A phenylalanine on one strand of the target, a DUF302 domain-containing protein from an unclassified Synechococcus, sits where two helices of an 85-residue minibinder converge. The binder's tail runs along another target strand. Structures and binding outcomes here all come from a prediction model's assessment of the interface, and none is measured.

Target: MLAVLDLGDSLRSKGINFSEQCQVFEVCNPQQAAYVLSKDMKLTMALPCRISVFTEAGQTRIGMIRPEGMLSNLSTEPGLIELAHDVESATTAIIQAAAI

Starting binder: MSEEERKEYFKLLREFHEELDKLLETLSPEEAAKEFEKWAEEKIKKNPLAKSVARFFLGLSAYLAGKPLKAYSAPGGSDTVEAEI

Modelled complex:
């Protein structure tokens, strides 16, 4: 599952004077999401993983809040902690590849 | 990155997203990743600025296809993972 919110363009289209670029990509492996939600539906509040590409102080940056941190703050299930680590490793690899 | 290159980069982000989204509408994630890779290679040949965008979306397509991905280095002691393009 992949979606984008062009937040910068959305703000500008509503008449807001917003000079930065900001696109938020929502990324979800459906098997991993189904596993997480099977344990606790409240964990939907930490899903999907969001990777932002944006401008700041004349630079172009890419980043995310760590999925491991978000999920571990909401659950102590060992299987969820292991999955969160795997998700974080994969999404970190995606970010690192974009920055090469 | 120059202002012109930055504008092109964000335009390419939309273009690559649109293509991958289109492929995923009709193909399995694995098939879409294979077709997307071919399309991305042609874009890079015509526009070297597409290389970073392609790497991002090739990573996304692999992740959606269930391929294992590993970070090059362990994340540090912050709440975010960030990089400069």

That phenylalanine is the target's Phe25. Every substitution below is made in the binder, and each round is compared with the running best, initially the starting design.

Problem: Binder Ala83, in the tail strand, makes only a backbone hydrogen bond with target Ile62. What does A83V do?

Solution: The variant is predicted to bind more tightly and becomes the running best. Valine keeps the backbone bond and adds side-chain contact with target Ile62, Ile95, Gln96 and Ala99. It probably fills a mostly nonpolar space that alanine leaves open.

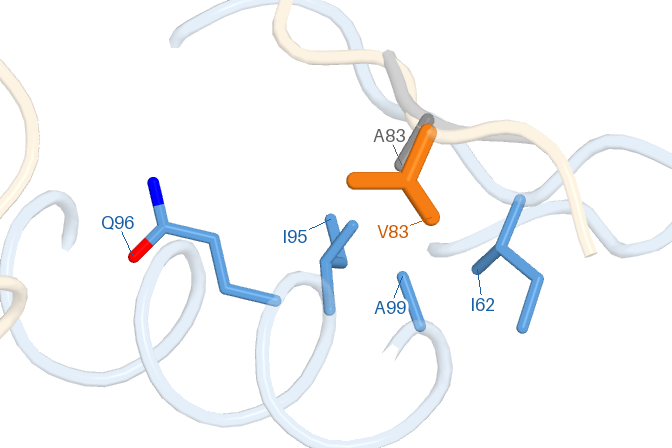
A83V beside target Ile62, Ile95, Gln96 and Ala99, with the old side chain gray, the new one orange and target residues blue. Dashes in these pictures mark polar contacts in a single prediction; the text follows the consensus of the predictions, so the two can differ.

Problem: Binder His17, in the first helix, rests against target Leu2, Val4 and Phe25. How does H17F fare?

Solution: Predicted binding is essentially unchanged, so histidine stays. Phenylalanine keeps these partners and also reaches target Ala3, which suggests that either ring covers the patch adequately.

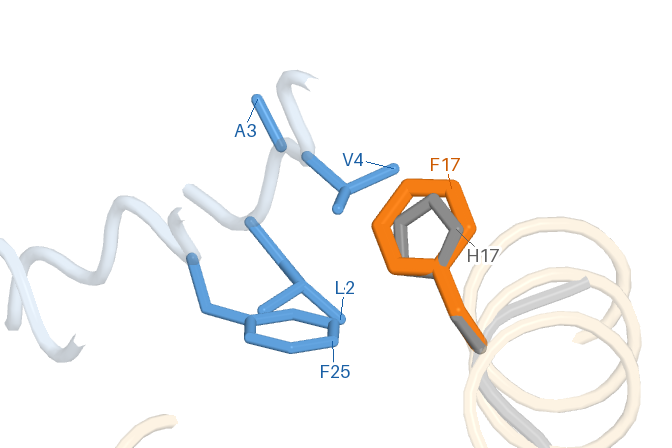
H17F with target Leu2, Ala3, Val4 and Phe25.

Problem: Binder Phe10, in the first helix, spans target Gln21, Gln23, Val53, Phe54, Thr55 and Thr60. Loop residue Ala71 hydrogen-bonds to target Ser89, and terminal Ile85 meets target Thr60, Ile62, Ala98 and Ala99. What follows from F10L, A71P and I85K?

Solution: The set is predicted to weaken binding greatly and is dropped. Leu10 reaches only Gln21, Pro71 loses the Ser89 bonds (proline has no backbone NH), and Lys85 retains only Thr60. Any of these losses could contribute.

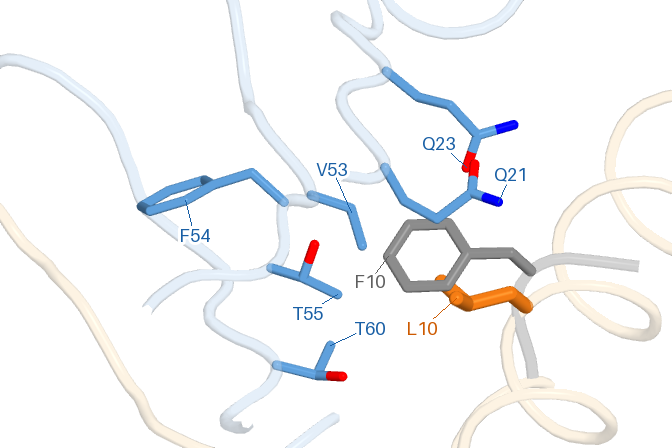
F10L with target Gln21, Gln23, Val53, Phe54, Thr55 and Thr60.

Problem: Binder Glu84, in the tail strand, lies against target Gln59. What happens when E84Q removes its charge?

Solution: The design is about level by the score, and glutamate stays. Glutamine keeps the same contact, so the charge seems to matter little.

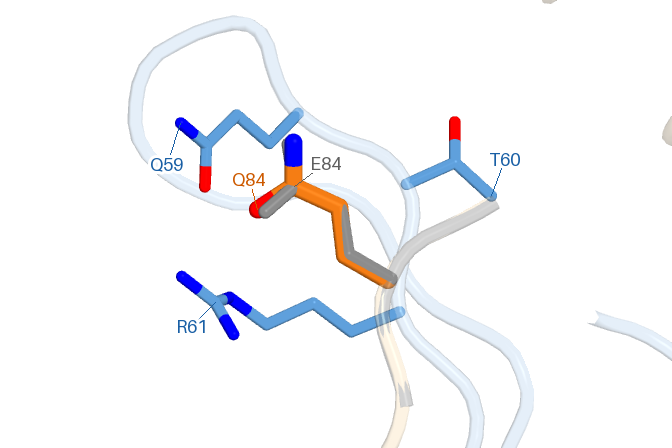
E84Q with target Gln59, Thr60 and Arg61.

Problem: What if E84V puts a nonpolar side chain at that same contact with target Gln59?

Solution: The substitution is computed to be neutral and is not kept. Valine touches both Gln59 and target Arg61, and the position appears tolerant.

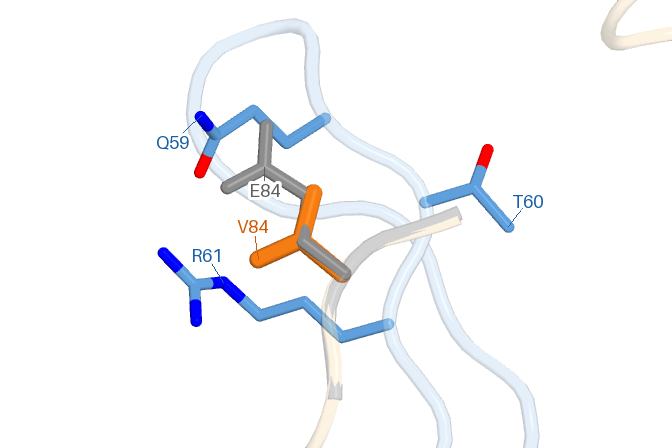
E84V with target Gln59, Thr60 and Arg61.

Problem: Binder Tyr63, in the third helix, contacts target Val27, Asn29, Ala90 and Ile94 and hydrogen-bonds to Gln32. Binder Glu82 grazes target Arg61, while Val83 sits beside target Ile62 and Ile95. What do Y63S, E82W and V83A do?

Solution: This variant is predicted to bind more weakly and is discarded. Ser63 loses the hydrogen bond and most of the packing, Trp82 leans on Arg61, and Ala83 keeps only its backbone bond. The first round suggests that returning to alanine explains part of the loss; the tyrosine's share is not isolated.

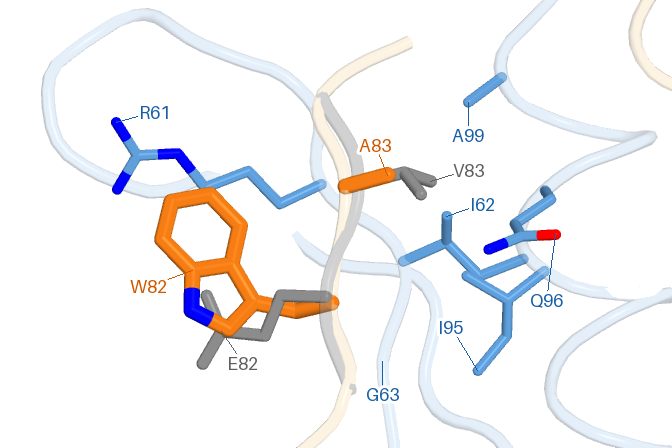
V83A and E82W with target Arg61, Ile62, Gly63, Ile95, Gln96 and Ala99.

Problem: Along the binder's tail, Thr80 contacts target Met64 and Ile65 and bonds to Arg66, Glu82 skims Arg61, and Glu84 meets Gln59. How do T80S, E82H and E84R fare?

Solution: The combination is computed to be unfavorable and is set aside. Ser80 makes only faint contact, His82 stays peripheral and Arg84 still meets Gln59. Lost threonine packing, or added positive charge near target Arg61, may be responsible.

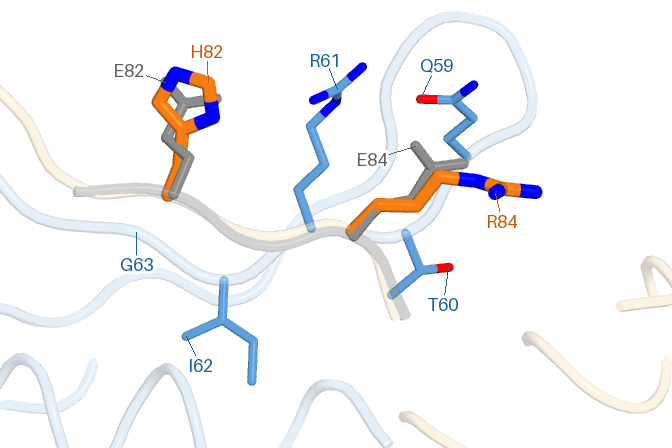
E84R and E82H with target Gln59, Thr60, Arg61, Ile62 and Gly63.

Problem: Binder Arg14, in the first helix, forms salt bridges with target Asp6 and Asp9. In the tail, Val81 touches target Met64, Arg66 and Ile95, and Val83 touches Ile62, Ile95, Gln96 and Ala99. What comes of R14K, V81L and V83Y?

Solution: Predicted binding hardly moves, and the running best stands. Lys14 preserves the salt bridges, Leu81 trades Ile95 for target Thr92, and Tyr83 gives up side-chain contact with Ile62 but hydrogen-bonds to Gln96. The tail seems to accept larger side chains, though gains and losses could be cancelling.

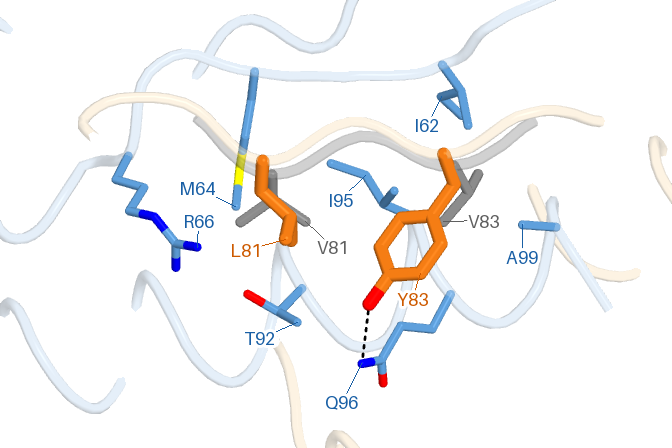
V83Y and V81L with target Ile62, Met64, Arg66, Thr92, Ile95, Gln96 and Ala99.

Problem: Binder Arg55, in the third helix, lies along target Ala97 and Ile100 and bonds to the Ile100 backbone. What does R55N do?

Solution: No clear change in binding is predicted, so arginine remains. Asparagine touches Ala97 and bonds to its backbone instead, perhaps replacing one polar link with a comparable one.

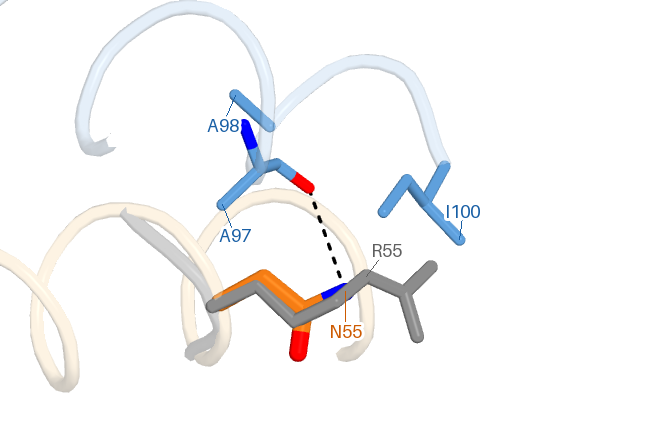
R55N with target Ala97, Ala98 and Ile100.

Problem: Binder Leu13, in the first helix, sits against target Gln23, Phe25 and Val53. Arg55 bonds to target Ile100, and loop residue Ser73 to target Gln96. What follows from L13D, R55F and S73H?

Solution: The variant is far inferior by the score and is dropped. The model cannot place it reliably, so its contacts are unknown. Burying aspartate against Phe25 and Val53 is a plausible cause, but the other substitutions may share the blame.

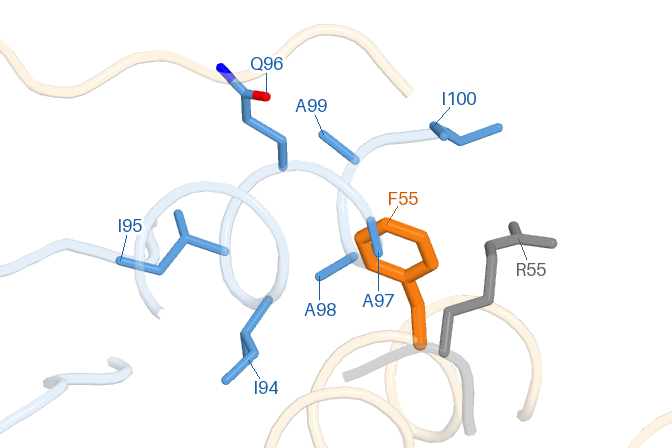
R55F, with the variant laid onto the earlier design's pose, beside target residues Ile94 through Ile100.

Problem: In the binder's third helix, Phe56 nestles among target Phe25, Ile51, Val53, Ile62, Ile94 and Ala98, and Leu64 touches target Met1 and Leu2. Leu20, in the first helix, also meets Leu2. How do L20V, F56V and L64I fare?

Solution: Together they are predicted to weaken binding and are not kept. Val20 holds its contact and Ile64 adds target Val27, but Val56 reaches only Ile62 and Ala98. The partly emptied pocket is the likeliest cause.

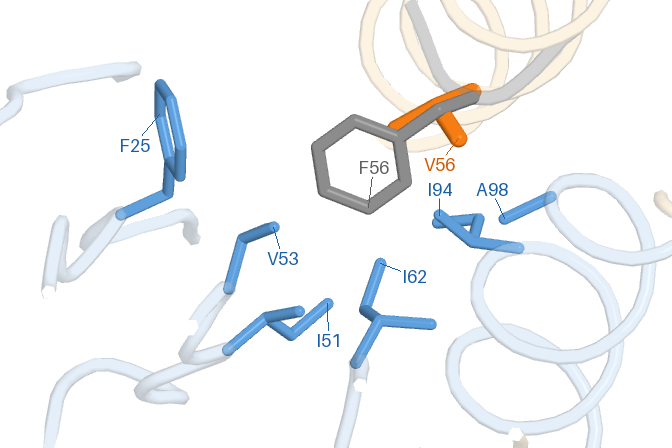
F56V with target Phe25, Ile51, Val53, Ile62, Ile94 and Ala98.

Problem: What does F56T do on its own, replacing the binder's ring in that same pocket?

Solution: It is predicted to bind more weakly, so phenylalanine stays. Threonine merely brushes target Ile62, Ile94 and Ala98. Like valine, it is probably too short to fill this hydrophobic hollow, and here the loss belongs to one substitution.

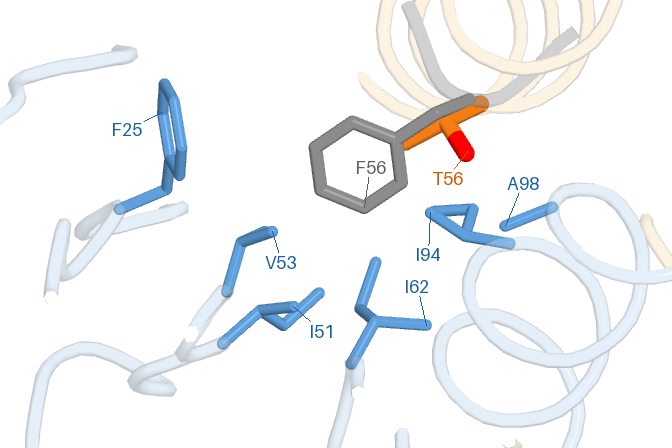
F56T with target Phe25, Ile51, Val53, Ile62, Ile94 and Ala98.

Problem: Binder Leu69, in the loop after the third helix, rests on target Ala90 and Ile94. What does its isomer do in L69I?

Solution: The change is computed to be unfavorable and is discarded. Isoleucine keeps both partners, but binder Ala71 loses its hydrogen bonds with target Ser89, and Phe56 loses contact with target Ala98. Branching nearer the backbone may shift the loop.

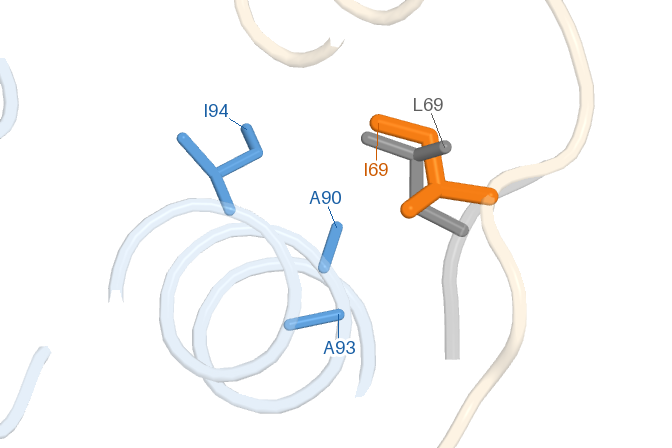
L69I with target Ala90, Ala93 and Ile94.

Problem: Binder Lys43, in the second helix, has no lasting target contact. Leu60, in the third, meets target Val27 and Ile94, and loop residue Tyr72 grazes target Gln96. What comes of K43Q, L60I and Y72K?

Solution: The set is predicted to strengthen binding, and all three substitutions enter the running best. Ile60 adds target Leu2, although binder Leu64 loses it. Gln43 stays clear of the target and Lys72 remains marginal. A better fit at position 60 is possible, but these small shifts neither explain the gain well nor single out a substitution.

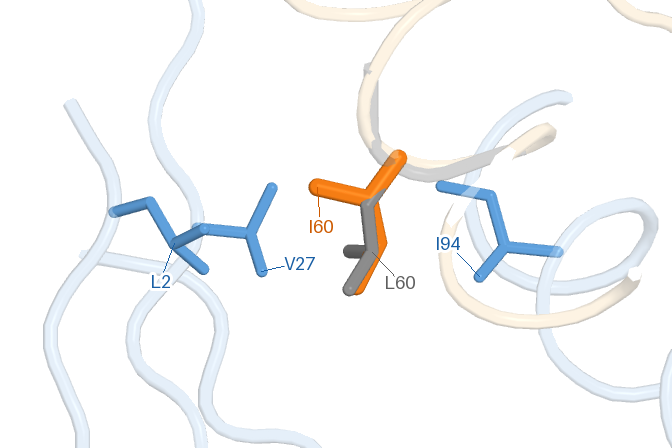
L60I with target Leu2, Val27 and Ile94.

Problem: Binder His17 still faces target Leu2, Val4 and Phe25. What does H17F do in this new background?

Solution: Again it is computed to be neutral, and histidine stays. The ring adds target Ala3 while binder Ile60 loses Leu2, so contact may simply be redistributed.

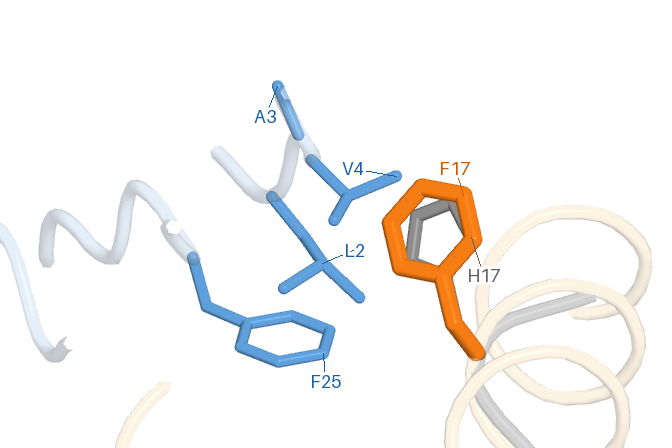
H17F with target Leu2, Ala3, Val4 and Phe25.

Problem: Binder Leu24, in the first helix, makes no consistent target contact, loop residue Ser78 has a backbone bond to target Arg66, and Glu84 meets target Gln59. How do L24Q, S78K and E84V fare?

Solution: The variant is about even by the score and is not adopted. Gln24 stays away from the target, Lys78 only skims Arg66, and Val84 adds target Arg61. These peripheral changes may be minor or may offset each other.

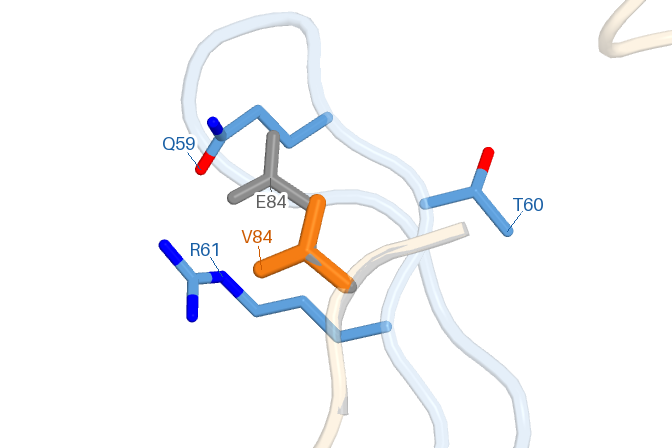
E84V with target Gln59, Thr60 and Arg61.

Problem: Binder His17 covers target Leu2, Val4 and Phe25, Glu84 meets Gln59, and Ile85 touches Thr60, Ile62, Ala98 and Ala99. What do H17F, E84V and I85V do together?

Solution: Predicted binding stays much the same, as does the running best. Phe17 and Val84 add target Ala3 and Arg61 as before. Val85 keeps all of isoleucine's partners, suggesting that a smaller branched side chain suffices.

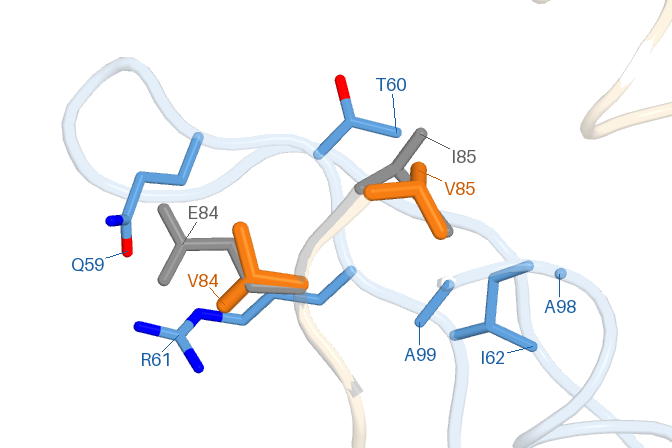
I85V and E84V with target Gln59, Thr60, Arg61, Ile62, Ala98 and Ala99.

The best design overall carries A83V, K43Q, L60I and Y72K. It is predicted to bind far more tightly than the starting design, with a confidently modelled interface.

Final binder: MSEEERKEYFKLLREFHEELDKLLETLSPEEAAKEFEKWAEEQIKKNPLAKSVARFFLGISAYLAGKPLKAKSAPGGSDTVEVEI

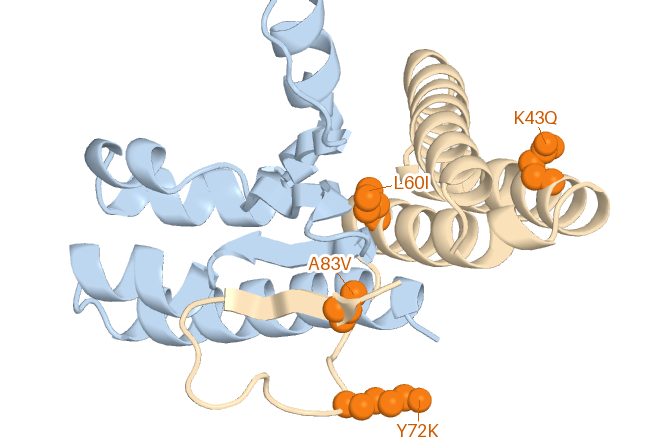
The final complex, with the target pale blue, the binder pale orange and side chains that differ from the start as orange spheres.

The predictions favor a binder that fills this target's hydrophobic hollows while pairing its backbone with the target strand from Thr60 to Met64. The clearest preferences are a large nonpolar side chain such as phenylalanine at binder position 56, facing target Phe25 and Ile94; valine over alanine at 83, facing target Ile62 and Ile95; and leucine over isoleucine at 69. Evidence from combined substitutions also supports keeping the binder's aromatic Phe10 and Tyr63, its aliphatic Leu13, Ile60 and Ile85, and Ala71 and Thr80 as they are.

Binder positions 17 and 84 tolerate the single substitutions tried, and 55 accepts asparagine, without predicted gain. The predictions argue against shrinking the buried rings and, less certainly, against proline at 71 or charge at the nonpolar positions 13 and 85.